# An antibody Fv against a bacterial lipoyl-binding domain

The site on this bacterial lipoyl-binding domain-containing protein posed a mixed chemical problem. Methionines and isoleucines, which favor burial, lay among glutamates and a lysine, which need water or polar partners. A binder had to cover the first group without stranding the second.

Target sequence: MPEEIKAHITGVVFQITAQPGDAVKAGDPVIVLESMKMEIPVEAPRAGSVREIRVQAGQTVQEGDTVAVLD

Starting Fv: VH: QVQLVQSGAEVKKPGASVKLSCKASGFNFRFSIMSWVRQAPGQGLEWMGEIDPKYDETNYAQKFQGRVTITADTSTSTAYMELSSLRSEDTAVYYCARSSNVVRFRGSGFRMTVMSSWGQGTLVTVSS VL: DIQMTQSPSSLSASVGDKVTITCHASQGVDKAVAWYQQKPGKAPKPLIYAMFILMSGVPSRFSGGGSGADYTLTISSLQPEDFATYYCQQHYTDSYTFGQGTKVEIK

The two are predicted to dock like this:
Amino acid sequence: MPEEIKAHITGVVFQITAQPGDAVKAGDPVIVLESMKMEIPVEAPRAGSVREIRVQAGQTVQEGDTVAVLD
Amino acid sequence: QVQLVQSGAEVKKPGASVKLSCKASGFNFRFSIMSWVRQAPGQGLEWMGEIDPKYDETNYAQKFQGRVTITADTSTSTAYMELSSLRSEDTAVYYCARSSNVVRFRGSGFRMTVMSSWGQGTLVTVSS
Amino acid sequence: DIQMTQSPSSLSASVGDKVTITCHASQGVDKAVAWYQQKPGKAPKPLIYAMFILMSGVPSRFSGGGSGADYTLTISSLQPEDFATYYCQQHYTDSYTFGQGTKVEIK
């Protein structure tokens, strides 16, 4: 079942740490957001394969925006 | 799923040592900080120390420096805590915890974590 | 070690009340503060990290704030399941330090 991975805070995409096709485990970072001079990972909620990344470095996201999809 | 399964309850006499284990699964053990926290009956939480299994690096709370040894075995995904020279005031529930949600401060290099997953706890009773 | 002092040590409140718990660090900790909830006989559960970020599944009635050495946990409208002991915790240095806890009881 595909699962949307959502930003848990508003921030700017600092880094994309996973790519489509990557295998991840729960807790692995998928992207890193920047807020208030902190680098805050958005983590995979479960094991799976990254289907897509929906954001680019430098992009502003709001809390709740989908940043990636996990198969 | 993330799981931390701790060894069973222990009864010890003053002056003895205890070594507790914490078997981890569901995450990459080598790349996760593991902490030990204790709680005496009716008291608050007390952080004892941590290990970074990747580098075999430990940090201990000042109170326990010299009495506590935390180790990790990456081949079995198991963390250990040994506390020596036990006293009655060491009677407590001992928890292991996995630290995650690493946040880095830009420019400083400081990192912070949160103890996101906790074991079930192990009661250690020290009595004569 | 950095000392963390919570206020109050205990409080009584009714369902629906706004509850605020404060935590004072012996030095500035630059938002490196987490909050935990613990119910009797259970391991602690993390609520908030990095001063303001809610852990997954934590209701939005919980919020965190503060800066420097002074931090708060707020429950905007207390629910029956929120009666517990709450701990702040810093991780600004190589060690963690918990506050002494705040017990929230039903009035």
């Amino acid at each position: 079942m595909p699962e949307e991975i959502k930003a848990h805070i508003t921030g700017v995409v600092f880094q994309i740490t996973a790519q489509p096709g990557d295998a991840v485990k729960a807790g692995d970072p998928v992207i890193v957001l920047e807020s208030m001079k902190m680098e805050i990972p958005v983590e995979a909620p479960r094991a799976g394969s990254v289907r897509e990344i929906r954001v680019q470095a430098g992009q502003t996201v709001q809390e709740g925006d989908t940043v990636a999809v996990l198969d | 799923q993330v799981q931390l399964v701790q060894s069973g309850a222990e009864v010890k006499k003053p002056g003895a040592s205890v070594k507790l284990s914490c078997k981890a699964s569901g995450f990459n053990f080598r790349f996760s900080i593991m902490s030990w926290v204790r709680q005496a009956p009716g008291q608050g939480l007390e952080w004892m120390g941590e290990i970074d299994p990747k580098y075999d690096e430990t940090n201990y709370a000042q109170k326990f420096q010299g009495r506590v040894t935390i180790t990790a075995d990456t081949s079995t995904s198991t963390a250990y805590m040994e506390l020596s020279s036990l006293r009655s005031e060491d009677t407590a529930v001992y928890y292991c915890a996995r630290s995650s949600n690493v946040v880095r401060f830009r420019g400083s290099g400081f990192r912070m974590t949160v103890m996101s997953s906790w074991g079930q706890g192990t009661l250690v009773t020290v009595s004569s | 070690d950095i000392q963390m002092t919570q206020s109050p040590s205990s409080l009584s409140a009714s369902v629906g009340d706004k509850v605020t718990i404060t935590c004072h660090a012996s030095q500035g900790v630059d938002k490196a503060v987490a909050w935990y909830q613990q119910k009797p006989g259970k391991a602690p559960k993390p609520l908030i990290y990095a001063m303001f970020i809610l852990m997954s599944g934590v209701p939005s009635r919980f919020s965190g704030g503060g800066s420097g050495a002074d931090y708060t946990l707020t429950i905007s409208s207390l629910q029956p399941e929120d009666f517990a002991t709450y701990y702040c915790q810093q991780h600004y240095t190589d060690s963690y330090t918990f506050g002494q806890g705040t017990k929230v009881e039903i009035k």

All structures and outcomes were computed, with the effect of each change inferred from the predicted interface rather than measured. HC and LC mark the binder's heavy and light chains, and residues without either label belong to the target. Numbering runs sequentially along each chain and follows no antibody scheme.

At the start, HC CDR3 lay along target residues Lys37 to Glu43, while LC CDR2 covered Ile9, Met36 and Ile40. Each round was built on and compared with the reference, the best design up to that point.

## The base of HC CDR3 and the LC periphery

Round 1 combined HC p.Asn101Leu with LC p.Asp30Gly. HC Asn101, in CDR3, had made a backbone hydrogen bond to Glu43, while LC Asp30, in CDR1, had no stable contact. The predicted verdict was neutral, and the reference stood. The leucine only grazed Pro41 and Glu43, the glycine touched nothing consistently, and HC Arg106 gained a salt bridge to Glu39. These small gains and losses may have cancelled.

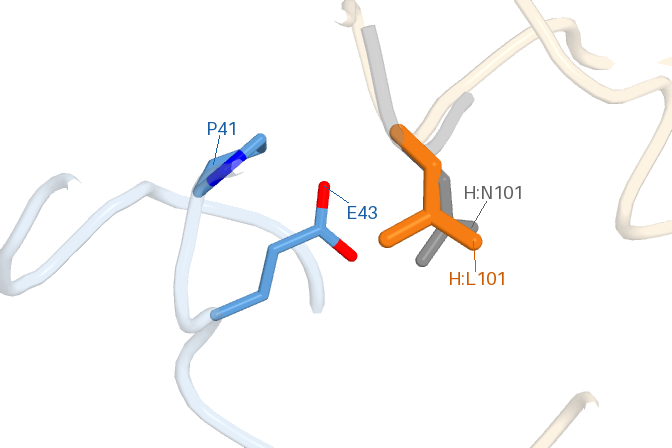
HC p.Asn101Leu beside target Pro41 and Glu43, with the old side chain gray, the new one orange and target residues blue. Only one of the repeated predictions is pictured each time, with dashes for its possible hydrogen bonds; some don't hold up in repeat predictions, and the text doesn't count them.

Round 2 made LC p.Ser95Thr at a CDR3 position with no persistent target contact. The effect on predicted binding was neutral, and the change was dropped. Threonine also stayed clear of the target, so its extra methyl group presumably had nothing to act on.

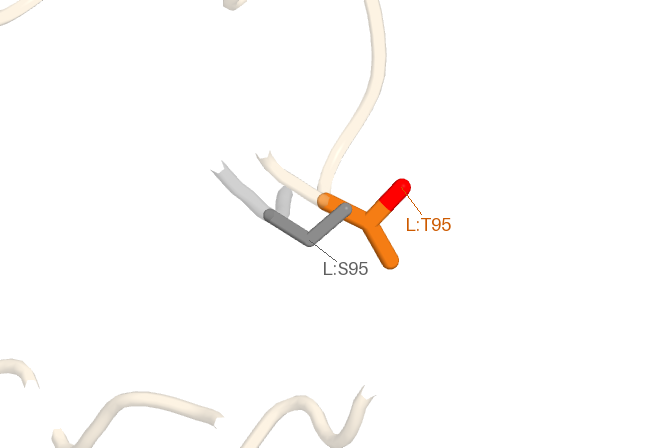
LC p.Ser95Thr, with no target residue near enough to draw.

## LC CDR2

Round 3 introduced LC p.Ile53Asp, replacing a side chain that had rested against Ile9 and Ile40. Carrying it, the binder formed a far weaker predicted interaction than the reference. No reliable pose emerged, so new contacts could not be assigned. A carboxylate between two isoleucines would probably give up its water without finding a partner.

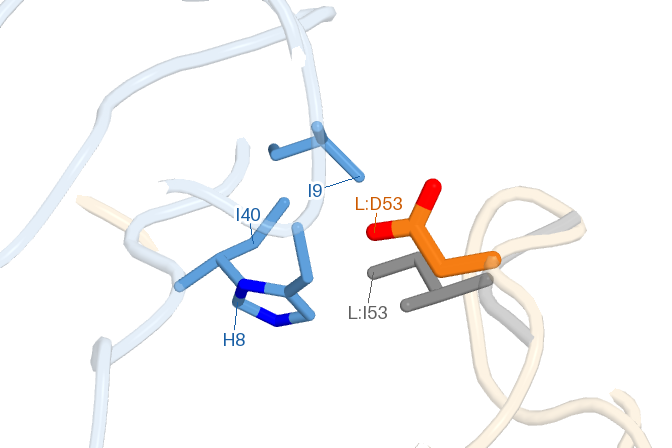
LC p.Ile53Asp laid onto the earlier design's pose, with target His8, Ile9 and Ile40.

Round 4 tested the neighboring position with LC p.Phe52Asn. The ring had lain against Ile9 and Met36. Predicted target engagement was greatly reduced, and the reference was kept. This variant also could not be placed with confidence. A small polar amide was likely a poor substitute for a broad nonpolar face over these residues.

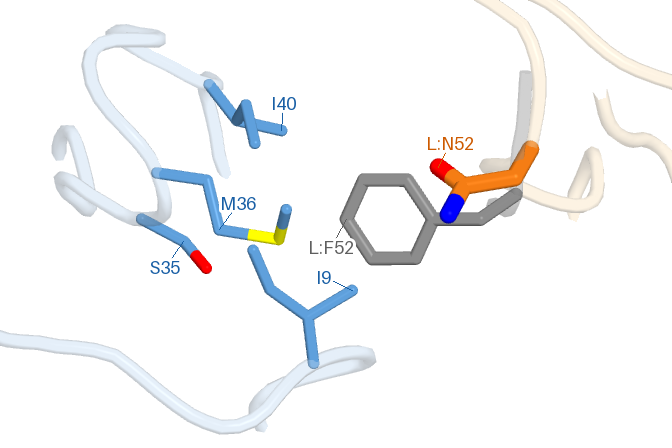
LC p.Phe52Asn with target Ile9, Ser35, Met36 and Ile40.

## Along HC CDR3

Round 5 made HC p.Val103Ile, where valine had nestled against Met38 and Ile40. The computed verdict was neutral, and valine stayed. Isoleucine kept both partners, while LC Lys31 lost touch with Met38. The position seemed to have room for another carbon but to gain nothing from it.

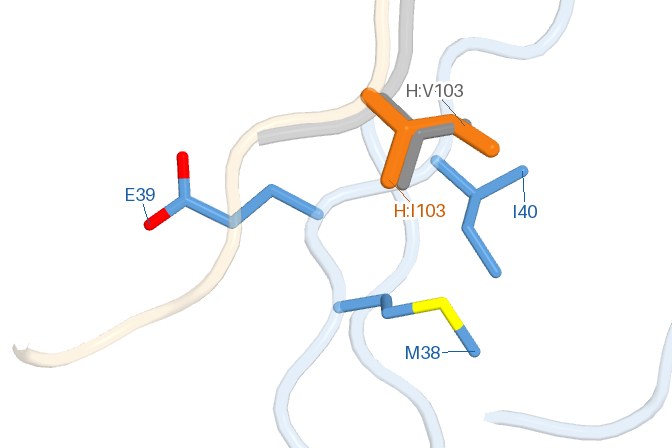
HC p.Val103Ile with target Met38, Glu39 and Ile40.

Round 6 introduced HC p.Asn101Pro, at the asparagine with the backbone hydrogen bond to Glu43. The effect on predicted binding was strongly favorable, and this design became the reference. Proline packed against Pro41, HC Ser100 picked up a hydrogen bond to Glu43, and LC Ala50 met Met38. Leucine had brought no gain here in round 1, albeit with a second change, so nonpolar character alone seemed insufficient. More likely the ring both fitted Pro41 and held the loop in a suitable shape.

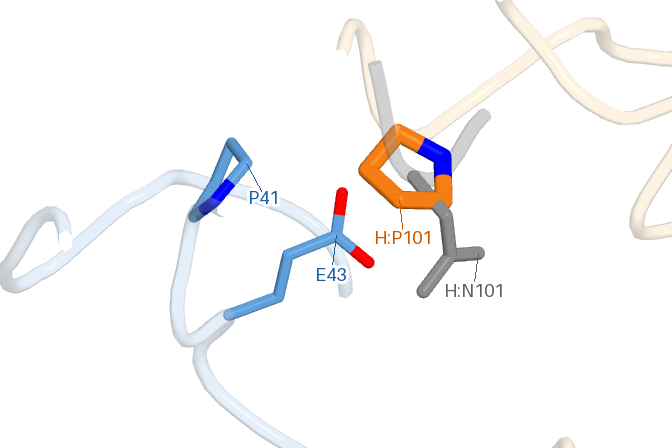
HC p.Asn101Pro with target Pro41 and Glu43.

Round 7 made HC p.Val102Pro, replacing a valine that had only brushed Glu39 and Pro41. With it, the binder's predicted interaction was weaker than that of the reference, and it was set aside. Proline made the same faint contacts, but the HC Ser100 bond to Glu43 disappeared. Consecutive prolines may have shifted the backbone, although the contacts did not establish a cause.

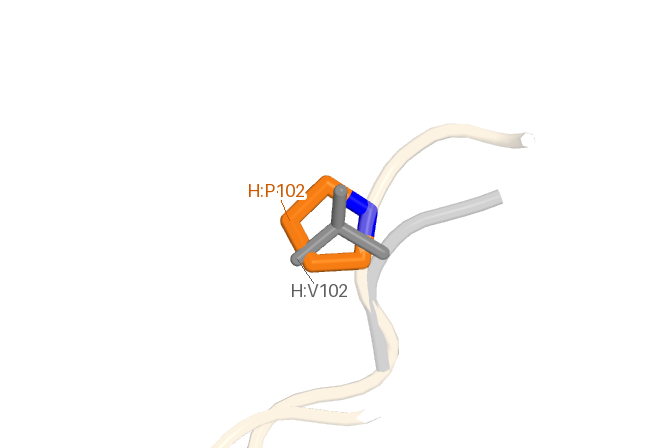
HC p.Val102Pro, with no target residue close enough to show.

Round 8 paired HC p.Tyr55Arg in CDR2 with HC p.Gly107Asp in CDR3. Neither original residue had touched the target steadily. Predicted engagement improved, and both changes entered the reference. HC Asp107 formed a salt bridge with Lys37 and HC Arg104 gained one with Glu39, while HC Arg55 made no lasting contact. Better charge pairing was a plausible explanation, but neither change was tested alone, so the gain belonged to the pair.

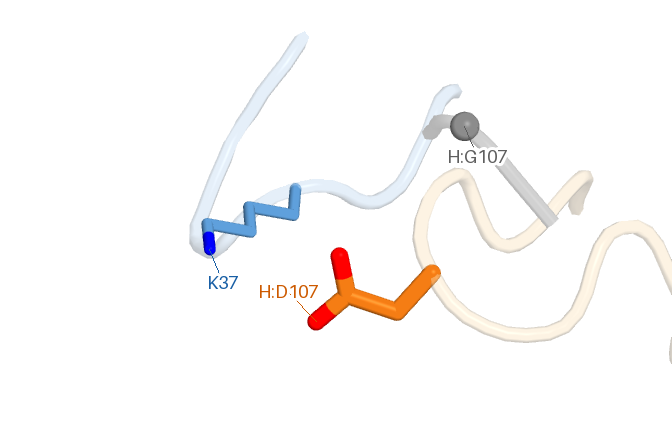
HC p.Gly107Asp with target Lys37, the old binder laid onto the new pose.

Round 9 made HC p.Arg106Asn. The arginine had packed against Glu34 and Lys37, formed salt bridges with Glu34 and Glu39, and shared a backbone hydrogen bond with Lys37. The predicted verdict was a large loss, so arginine was retained. The variant yielded no dependable pose. Short, neutral asparagine presumably could neither span the two glutamates nor offset their charge.

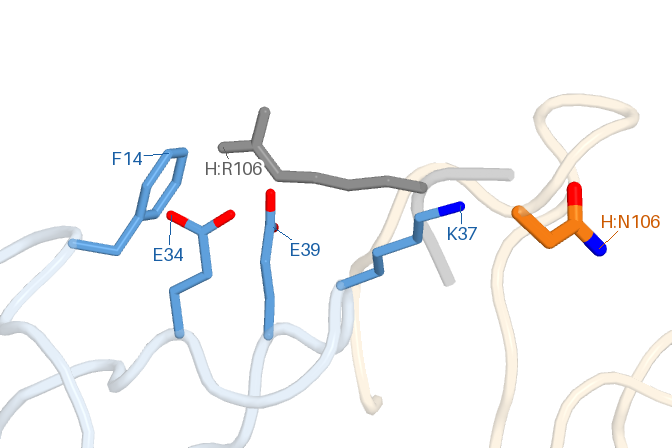
HC p.Arg106Asn with target Phe14, Glu34, Lys37 and Glu39.

Round 10 combined HC p.Val102Pro with HC p.Arg104Tyr. The valine had skimmed Glu39 and Pro41, while the arginine had held Glu39 through packing, a salt bridge and a backbone hydrogen bond. The effect on modelled binding was detrimental, and neither change was kept. Tyrosine preserved the packing and backbone bond but not the salt bridge, and HC Ser100 released Glu43. New contacts from HC Pro101 to Pro29 and from LC Lys31 to Met38 apparently did not compensate.

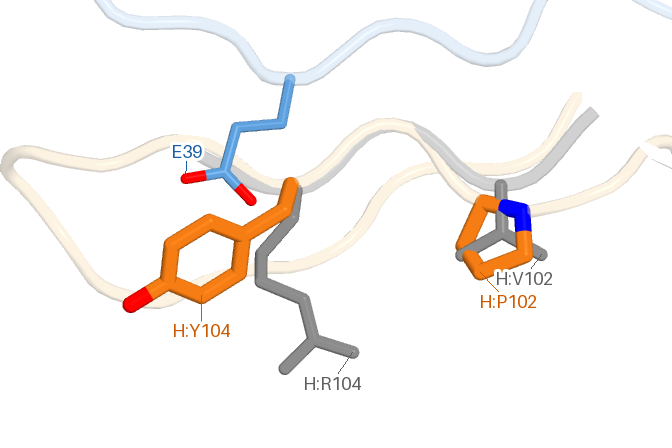
HC p.Arg104Tyr and HC p.Val102Pro, with target Glu39.

Round 11 applied HC p.Val102Pro alone to the same reference, again replacing light contacts with Glu39 and Pro41. The predicted interaction roughly matched that of the reference, which stayed in place. Proline kept those light contacts, HC Ser100 lost its bond, and LC Lys31 reached Met38. This pointed to HC p.Arg104Tyr, probably through its missing charge, as the main liability in round 10. The contacts did not explain why proline had been costlier in round 7.

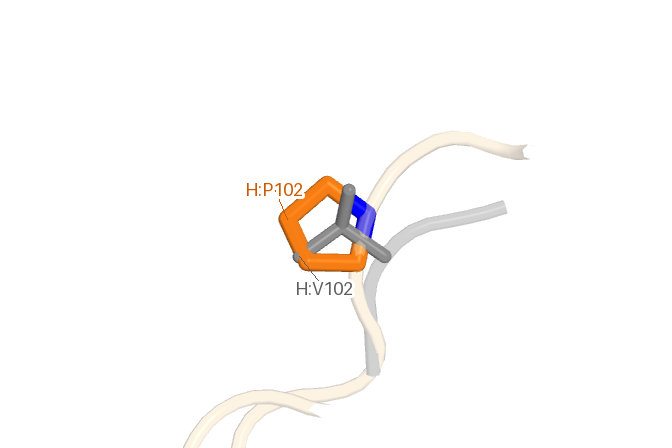
HC p.Val102Pro, with no target residue within drawing range.

Round 12 made HC p.Ser100Gly, removing the serine that had hydrogen-bonded to Glu43. Predicted engagement was comparable to the reference, and serine was kept. Glycine had no regular target contact, and LC Lys31 again reached Met38. The bond to Glu43 therefore looked dispensable, making it an unlikely sole explanation for rounds 6 or 7.

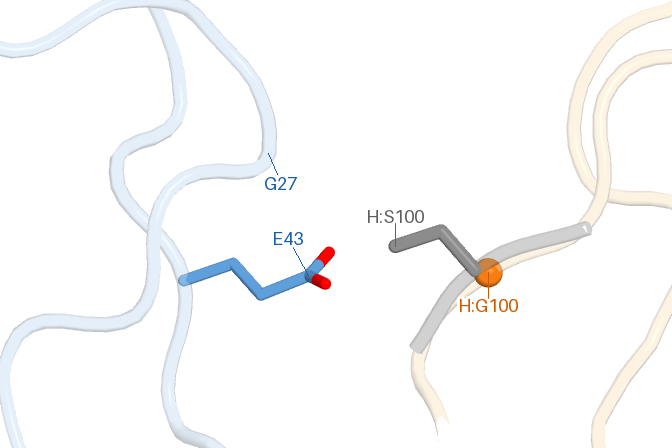
HC p.Ser100Gly with target Gly27 and Glu43.

## HC and LC contacts around the methionine-rich turn

Round 13 paired HC p.Ser100Arg with LC p.Lys31Arg. The serine had bonded to Glu43, and the CDR1 lysine had leaned on Met36. The computed verdict was a large loss, and the pair was discarded. HC Arg100 formed a salt bridge with Glu43, and LC Arg31 hydrogen-bonded to the Met36 backbone. However, HC Pro101 came away from Pro41 and Glu43, and HC Asp107 lost Lys37. One or both bulky arginines may have displaced CDR3, costing more than the new bonds returned.

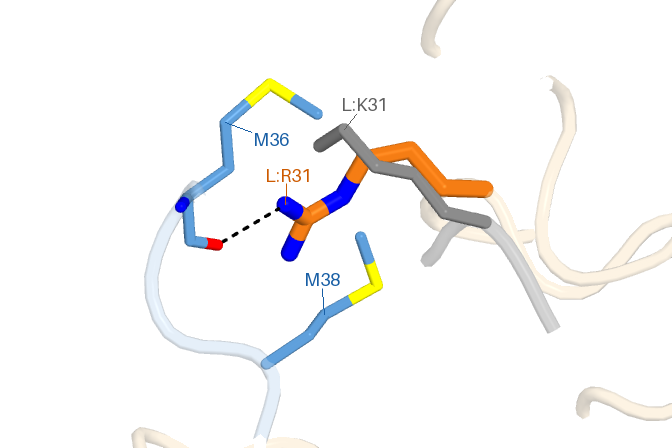
LC p.Lys31Arg with target Met36 and Met38.

Round 14 combined HC p.Asp107Glu with LC p.Tyr49Phe. The aspartate had paired with Lys37, and the framework tyrosine had hydrogen-bonded to His8. The effect on predicted binding was strongly detrimental, and the reference held. Glutamate kept the salt bridge and added packing against Lys37, whereas phenylalanine, lacking the hydroxyl, lost the His8 bond and lay against Ile40. That missing bond was the more visible suspect, though the longer acid could also have contributed.

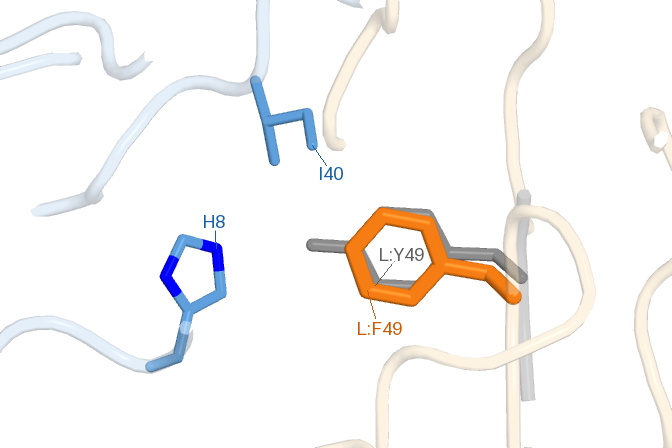
LC p.Tyr49Phe with target His8 and Ile40.

Round 15 joined LC p.Tyr49Phe with LC p.Phe52Leu. In the reference, the tyrosine had bonded to His8 and the CDR2 phenylalanine had covered Met36 and Met38. Carrying both, the binder formed a far weaker predicted interaction, and neither was adopted. LC Phe49 again settled on Ile40, LC Leu52 touched Ile9 and Met36 but not Met38, and LC Ile53 met His8. Two large losses sharing LC p.Tyr49Phe suggested that the hydroxyl mattered, but that change was never isolated, and removing the ring at LC position 52 may also have hurt.

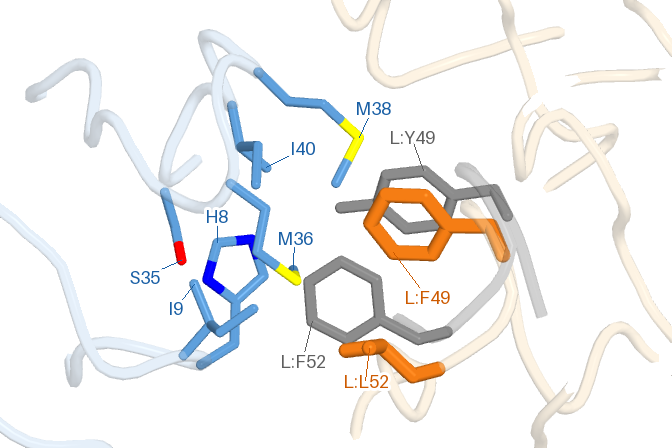
LC p.Phe52Leu and LC p.Tyr49Phe with target His8, Ile9, Ser35, Met36, Met38 and Ile40.

## The assembled interface

The best design overall came from round 8 and carried HC p.Tyr55Arg, HC p.Asn101Pro and HC p.Gly107Asp. It was predicted to bind far better than the start. Its confidently modelled interface also included a hydrogen bond from HC Asn28, in CDR1, to target Asp28.

Final Fv: VH: QVQLVQSGAEVKKPGASVKLSCKASGFNFRFSIMSWVRQAPGQGLEWMGEIDPKRDETNYAQKFQGRVTITADTSTSTAYMELSSLRSEDTAVYYCARSSPVVRFRDSGFRMTVMSSWGQGTLVTVSS VL: DIQMTQSPSSLSASVGDKVTITCHASQGVDKAVAWYQQKPGKAPKPLIYAMFILMSGVPSRFSGGGSGADYTLTISSLQPEDFATYYCQQHYTDSYTFGQGTKVEIK

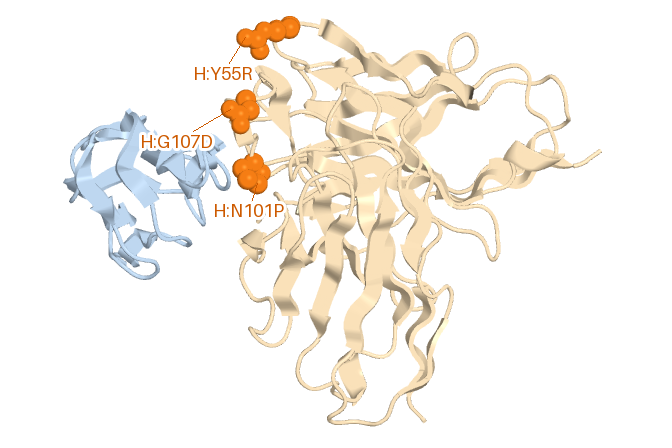
The whole final complex, with the target pale blue, the binder pale orange and side chains that differ from the start as orange spheres.

## What this target wants from a binder

The predictions favored nonpolar cover over Ile9, Met36, Met38 and Ile40, supplied by LC Phe52, LC Ile53, HC Phe105 and valine or isoleucine at HC position 103. Beside Pro41 they favored proline at HC position 101, the largest gain from a single change.

Across the charged residues, they favored long, positive side chains: HC Arg106 for Glu34 and Glu39 and, less directly shown, HC Arg104 for Glu39, both also bonding backbone to backbone with the target. HC Asp107 facing Lys37 and the LC Tyr49 hydroxyl facing His8 were supported only by paired changes.

The predictions argued against small polar or charged residues at LC positions 52 and 53, against neutral replacements for those two CDR3 arginines, and against placing arginines together at HC position 100 and LC position 31. Proline at HC position 102 never helped, and new polar bonds were a poor trade when established contacts were lost with them.